# Reading an antibody interface on a Paraburkholderia nickel-binding protein

The target is a nickel-binding protein from Paraburkholderia, or possibly one domain of it.

Target sequence: MSYVVVERSFPTPQSDADLSVVEDRLAACSDLHGIVWKRSVVSIDRMHMICEYEAPDAETVRKVQREGSSVFDHIWSGDVIES

The binder is an antibody Fv with a heavy chain (HC) and a light chain (LC).

Starting design: VH: EVQLVESGGGLIQPGGSLRLSCVVSGFDIKKYNMSWIRQAPGKGLEWVSVIFGKGSTEYADSVKGRFTISRDSSQNTLYLQMNSLRAEDTAVYYCARIEIDTFAWGQGTLVTVSS VL: DIQMTQSPSPLSASVGDRVTITCQASQDIDDDLNWYQQKPGKAPKLLIHDASTLEAGVPSRFSGSGSGTDFTFTISSLQPEDIATYYCQQLYRLPWTFGGGTKVEIK

Structure prediction before any mutation:
Amino acid sequence: MSYVVVERSFPTPQSDADLSVVEDRLAACSDLHGIVWKRSVVSIDRMHMICEYEAPDAETVRKVQREGSSVFDHIWSGDVIES
Amino acid sequence: EVQLVESGGGLIQPGGSLRLSCVVSGFDIKKYNMSWIRQAPGKGLEWVSVIFGKGSTEYADSVKGRFTISRDSSQNTLYLQMNSLRAEDTAVYYCARIEIDTFAWGQGTLVTVSS
Amino acid sequence: DIQMTQSPSPLSASVGDRVTITCQASQDIDDDLNWYQQKPGKAPKLLIHDASTLEAGVPSRFSGSGSGTDFTFTISSLQPEDIATYYCQQLYRLPWTFGGGTKVEIK
């Protein structure tokens, strides 16, 4: 299992309903492939977002994003550092 | 064993409506993203619509506003409601289950839109 | 939309020939490409996913390669049962588009 980060940029501010559609598109495939959403941080202007997952690897996350036709800029694996 | 069986095709006049069904077995339809793809006679393949596992939908521009994809999880059945049918909608319509970079296909049902 | 340009179409070859089909994407699609075989009156059958990974039960004479924009499908030694139309498909983003198909015929 890896910790995987997805960076997203949107051309317009995203409402809660818009973000819910993103989640809906990803959910079934994520469940099938052991991807667990941990948290997301949405910018104040609602045009940038970071989503964090526990997943088998970053490639699995990438393919799930493609199946869900999700917008993303970068996907990478990392370690969590907390205060 | 995964099976997808389409039905509901037939001959219809332009402007008419038709509902296609796809009964699936070997898996729970709500756990997968499901799609319709079509093939005009003697032509290539064209993606039509997808319904994601939580119910969000997308459509090809050529059918948007006229076609509606839906499902009934209790009957393990996918539907395509086709309204305002046109001659260019004539095709074999395939039901497909999507699982990361793959499609599992049914055998198709023929829709003919002709005067 | 991502356009998929497939060639040749059609293709005539003899039994035992090496057959090569190409597919070109209008933009980088990583390795998000499938190859299908379709026989008359039948649904498409998935042969290869992720550009190069054979589906279980698919004969080893079939292979695929490429990434980015240029993809190749090869039958190392054409058999009579390989007479079909072959399609590539990108799954990089909606709308999921297909190549125009390559009909393989025996000379």

The site covers two helical stretches of the target, from V21 to H33 and from E59 to G68, plus the loop S69 to V71. Numbering runs sequentially along each chain. Binder residues carry HC or LC, and residues without a prefix are the target's. Every structure and change in binding described here is a computed prediction, not a measurement.

## Across the two helices

What happens to the starting design with HC F52L+I100A and LC L91W+Y92F? HC F52 rests against R25 and G68, while HC I100 lies against C29, H33 and K63, its backbone hydrogen-bonded to E67. LC L91 grazes R66, and LC Y92 both leans on it and hydrogen-bonds to it.

The variant ranks far lower, and it cannot be placed reliably on the target. Smaller HC side chains may leave gaps, and phenylalanine lacks tyrosine's hydroxyl, but these effects cannot be separated.

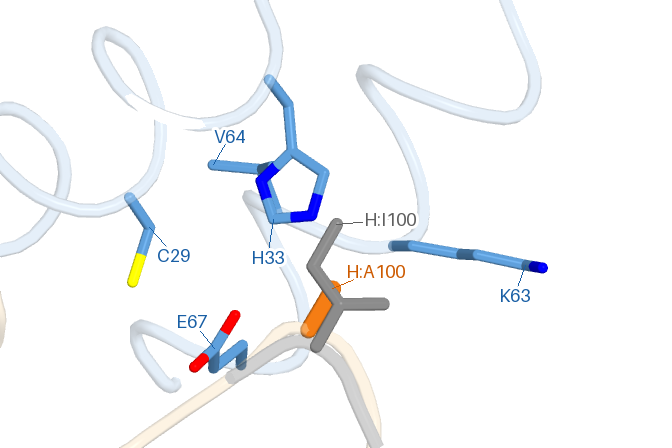
HC I100A beside C29, H33, K63 and E67, with the old side chain gray, the new one orange and target residues blue. These views use one predicted model apiece and draw its polar contacts as dashes; the text goes by what most predictions agree on, which may be fewer bonds.

How does HC Y32N with LC D31E+D32N+Y92R fare? HC Y32 touches L32. LC D31 pairs with R62 but sits near the like-charged E59, LC D32 pairs with R62 and R66, and LC Y92 holds R66.

It is a much poorer predicted binder, with no dependable pose. Removing an acid and adding an arginine beside two target arginines plausibly spoils the charge match.

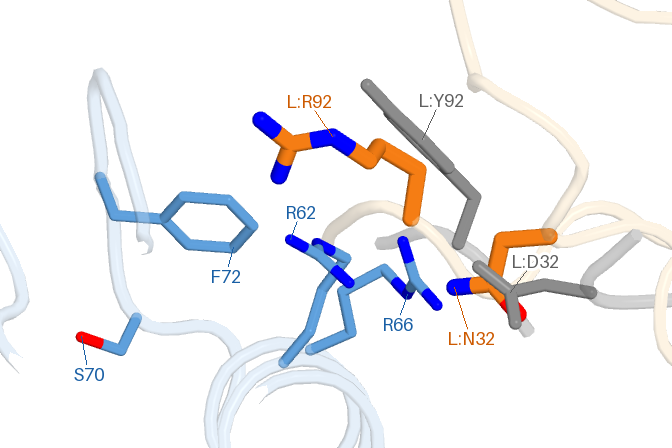
LC D32N+Y92R near R62, R66 and S70.

What about HC F52V+I98L+E99A with LC W96F? HC F52 covers R25 and G68, HC I98 and LC W96 both press against E67, and HC E99 brushes H33 and E67.

These edits are predicted to impair binding severely, leaving the pose uncertain. Shrinking two aromatic side chains may remove too much contact surface.

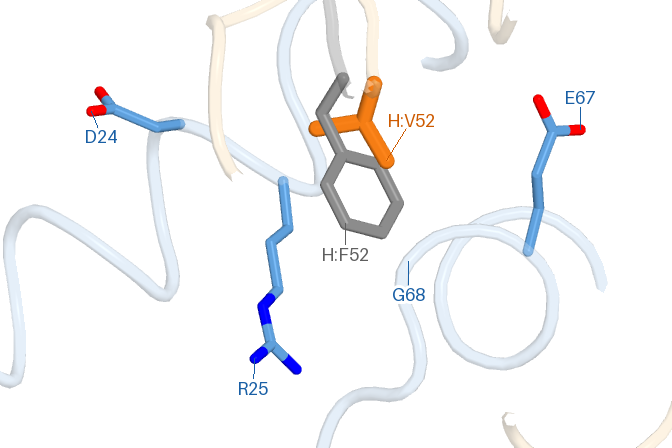
HC F52V overlaid on the earlier pose, near D24, R25, E67 and G68.

Is there room for HC K31P+N33K+S56G+D101Y? HC K31 only skims A28 and L32, HC N33 hydrogen-bonds to E67, HC S56 hydrogen-bonds to D24, and HC D101 forms a salt bridge with K63.

The variant falls far below the starting design and has no trustworthy pose. It replaces several polar partners at once, and proline may also distort CDR-H1.

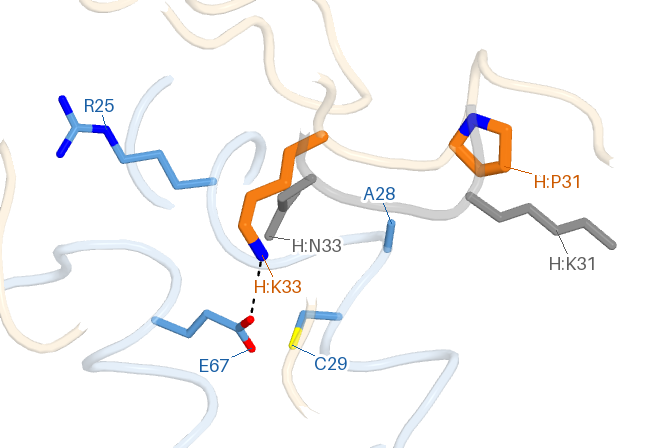
HC K31P+N33K near R25, A28, C29 and E67.

## Around R25 and E67

What does HC E58S do alone? The glutamate in CDR-H2 lies along R25 and forms a salt bridge with it.

Predicted binding is essentially unchanged, so the starting design remains the running best. Serine hardly reaches R25, which suggests the salt bridge contributes little overall.

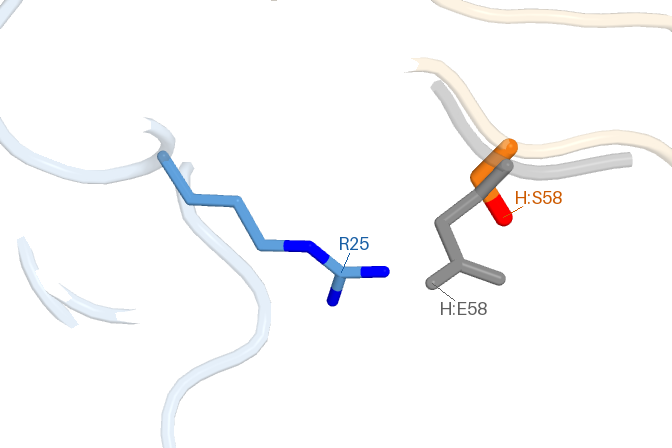
HC E58S beside R25.

How do HC I98R and LC L91H change things? HC I98 offers the acidic E67 only a nonpolar surface, and LC L91 makes slight contact with R66.

The pair is predicted to boost binding and is carried forward as the running best. HC R98 keeps the contact with E67 and adds a salt bridge, although HC I100 loses its backbone hydrogen bond there. LC H91 still only grazes R66. The new charge pair is the likelier cause, though neither edit is tried alone.

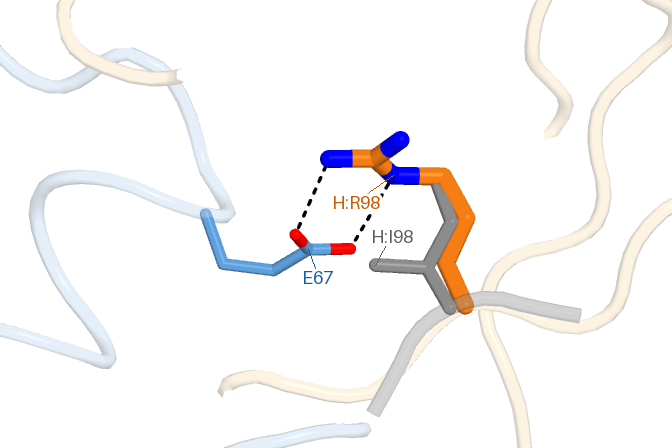
HC I98R beside E67.

What follows from HC Y32D+R98L? HC Y32 rests on L32, and HC R98 makes the salt bridge with E67.

The variant ranks far below the running best, and its placement is unreliable. Leucine cannot pair with an acid and aspartate is a poor neighbour for leucine, so either edit could be responsible.

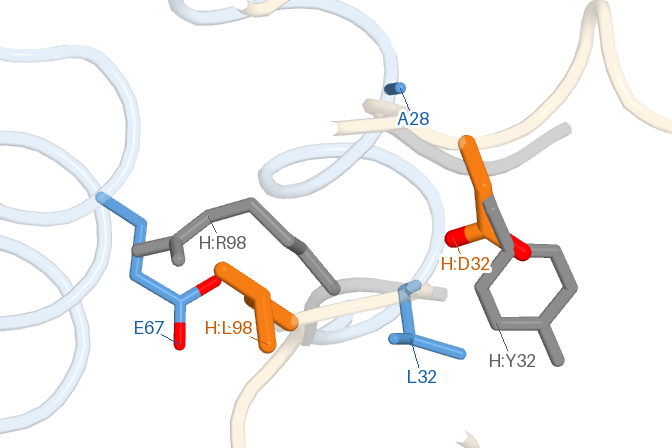
HC Y32D+R98L near A28, L32 and E67.

What of HC F52Q+S56N with LC H49Q+H91V? HC F52 contacts R25 and G68, and HC S56 bonds to D24. LC H91 brushes R66, while LC H49, in the framework, has no lasting target contact.

The combination is predicted to diminish binding greatly, and no clear pose emerges. Losing the ring at HC 52 is one plausible reason.

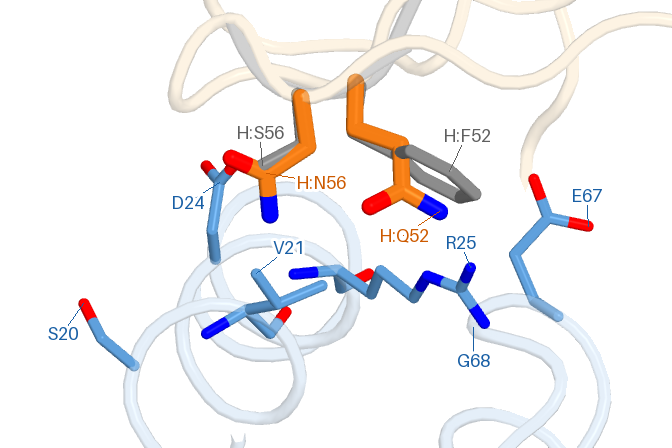
HC F52Q+S56N overlaid on the earlier pose, near D24, R25, E67 and G68.

And HC F52Y+S56K? The old residues again supply the ring against R25 and G68 and the hydrogen bond to D24.

This too is a far poorer predicted binder, without a settled pose. Keeping a ring is evidently no guarantee: the added hydroxyl may fit badly, or lysine may be too long for serine's place despite the acid nearby.

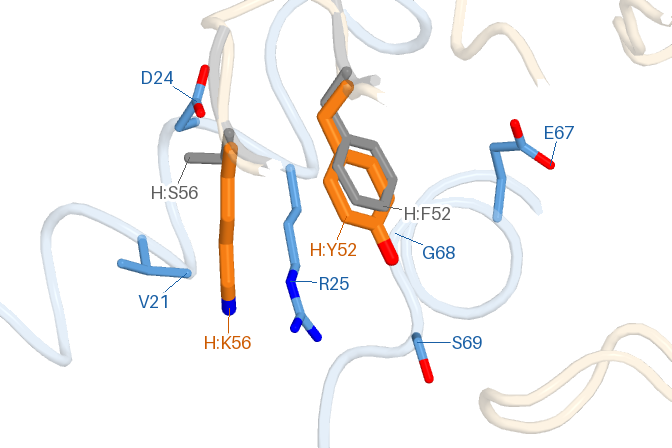
HC F52Y+S56K overlaid on the earlier pose, near D24, R25, E67 and G68.

What does HC N33V do by itself? This CDR-H1 asparagine hydrogen-bonds to E67.

The variant ranks far lower and cannot be positioned with confidence, and here a single edit is accountable. Valine is similar in size but branched and nonpolar, so the position probably needs asparagine's polarity or shape.

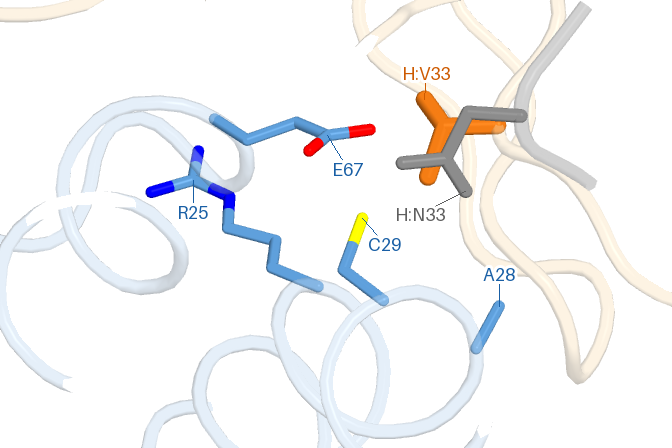
HC N33V near R25, A28, C29 and E67.

## The helices and the adjoining loop

How does the interface respond to HC F52W+E58D+E99D with LC R93W? HC F52 lies on R25 and G68, and HC E58 pairs with R25. HC E99 now just brushes L32, and LC R93 scarcely meets S69.

These edits are predicted to improve binding, and all join the running best. HC W52 spreads across D24, R25, E67 and G68, HC D58 keeps the salt bridge, and HC D99 hydrogen-bonds to H33. LC W93 lies along S69, S70 and V71. Broader coverage by the tryptophans probably helps, but the credit belongs to the set.

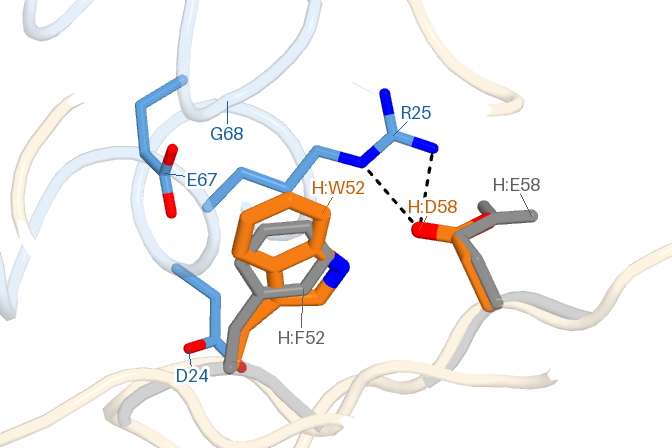
HC F52W+E58D near D24, R25, E67 and G68.

What comes of HC Y32W+N33W+R98M with LC W96F? HC Y32 touches L32, HC R98 pairs with E67, and LC W96 rests against E67. In this running best, HC N33 only grazes R25, A28, C29 and E67.

The result is a much poorer predicted binder. HC W32 and LC F96 keep their partners, and HC W33 bonds to the R25 backbone while contacting C29, E67 and G68. LC H91 gains a hydrogen bond to E67, and LC W93 trades V71 for R66. However, HC M98 loses steady contact, LC D31 and LC D32 lose their bridges to R62, and LC D30 nears the like-charged E59. The added bulk may shift the binder at the expense of its charge pairs.

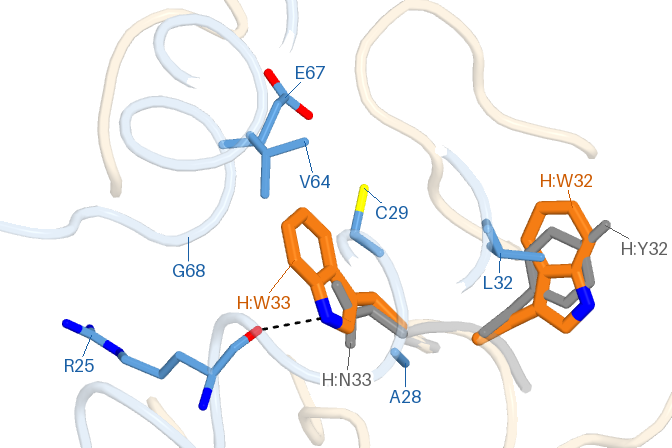
HC Y32W+N33W near R25, C29, L32, E67 and G68.

Where does HC Y32P with LC D32K land? HC Y32 sits against L32, and LC D32 bridges to R62 and R66.

It lands far lower in the ranking. HC P32 only skims A28 and L32, and LC K32 hardly touches R66. The bridges from LC D31 to R62 and LC D50 to K63 also vanish, suggesting that a positive charge unsettles the whole acidic patch, though the proline may contribute.

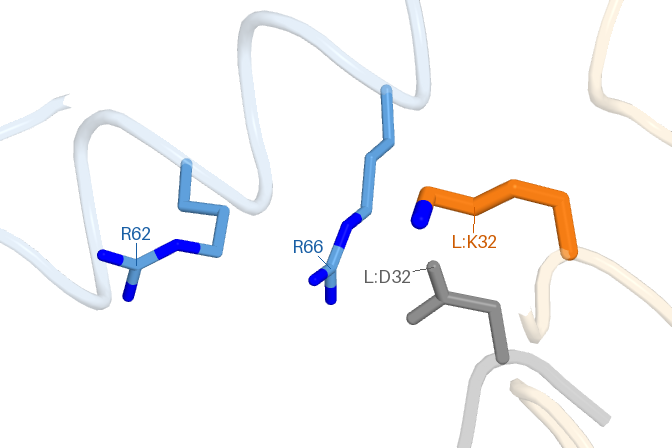
LC D32K beside R62 and R66.

What happens with HC W52N and LC W93T? HC W52 covers D24, R25, E67 and G68, and LC W93 covers S69 to V71.

Together they are predicted to impair binding sharply, and the pose becomes uncertain. Small polar side chains presumably cannot replace the broad rings, although their separate shares are unknown.

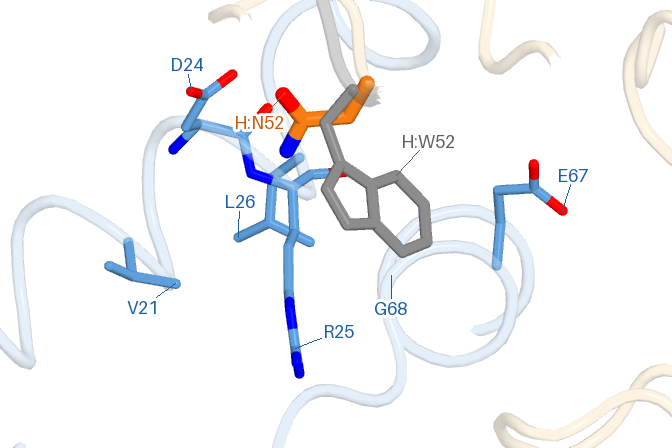
HC W52N overlaid on the earlier pose, near D24, R25, E67 and G68.

## The base of CDR-H3

Does HC T102S matter? The threonine makes no persistent contact with the target.

The variant ranks about level, and the running best stays as it is. Serine makes no steady contact either, so the lost methyl group seems unimportant.

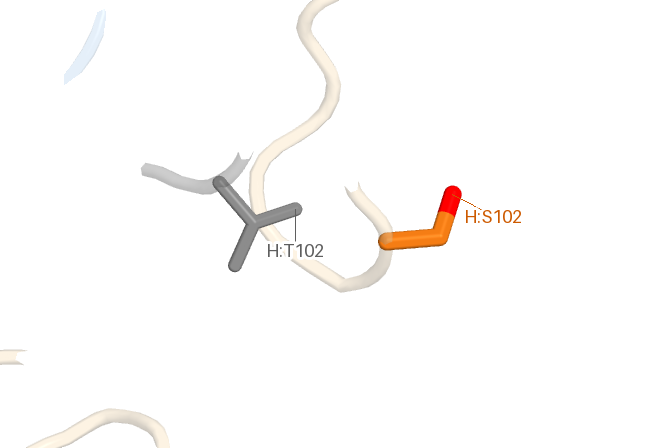
HC T102S, with the old binder overlaid on the new pose and no target residue close enough to draw.

What about its neighbour, with HC F103V? This phenylalanine also lacks steady target contact.

The edit is predicted to improve binding and is kept. Valine stays clear of the target, while LC D32 gains close contact with R66. Direct contacts do not explain the gain, which may reflect a small adjustment within the antibody.

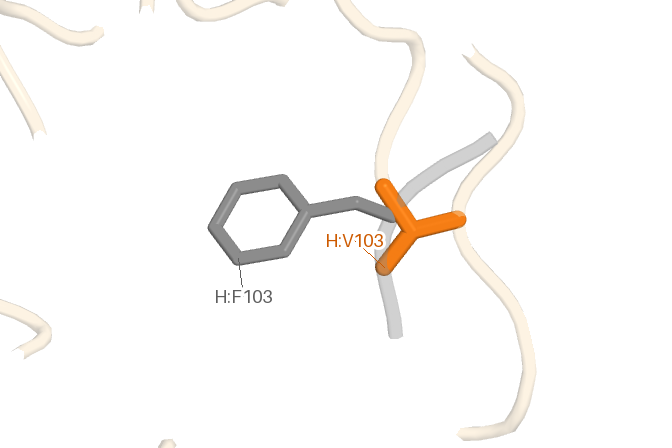
HC F103V, with no target residue close enough to draw.

## What the target wants

The overall best carries HC F52W+E58D+I98R+E99D+F103V and LC L91H+R93W. It ranks far higher than the starting design, and its interface is modelled with confidence.

Final design: VH: EVQLVESGGGLIQPGGSLRLSCVVSGFDIKKYNMSWIRQAPGKGLEWVSVIWGKGSTDYADSVKGRFTISRDSSQNTLYLQMNSLRAEDTAVYYCARRDIDTVAWGQGTLVTVSS VL: DIQMTQSPSPLSASVGDRVTITCQASQDIDDDLNWYQQKPGKAPKLLIHDASTLEAGVPSRFSGSGSGTDFTFTISSLQPEDIATYYCQQHYWLPWTFGGGTKVEIK

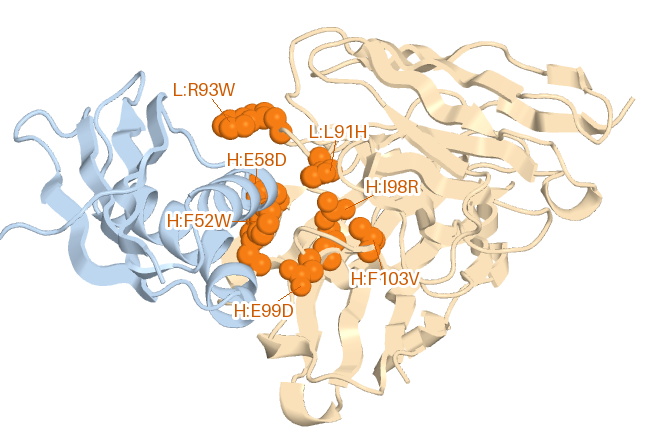
The final complex, with the target pale blue, the binder pale orange and side chains that differ from the start as orange spheres.

The predictions favor matched charges along the second helix: aspartates at LC 30, 31, 32 and 50 facing R62, K63 and R66, and arginine at HC 98 facing E67. They favor broad rings around these, with tryptophan at HC 52 over R25, E67 and G68, at LC 93 along the loop, and at LC 96 against E67. Tyrosines at HC 32 and LC 92 meet L32 and R66, and HC I100 lies between the helices. Short polar side chains complete the surface, with HC S56 bonded to D24 and HC D99 to H33. Much of this support comes from combined edits.

Single edits suggest keeping asparagine at HC 33, although its hydrogen bond does not persist, and prefer valine to phenylalanine at HC 103. HC 58 and HC 102 tolerate serine. The predictions argue against a positive charge in the acidic LC patch, nonpolar residues at HC 98, small side chains at HC 52, and added bulk that comes at the cost of salt bridges.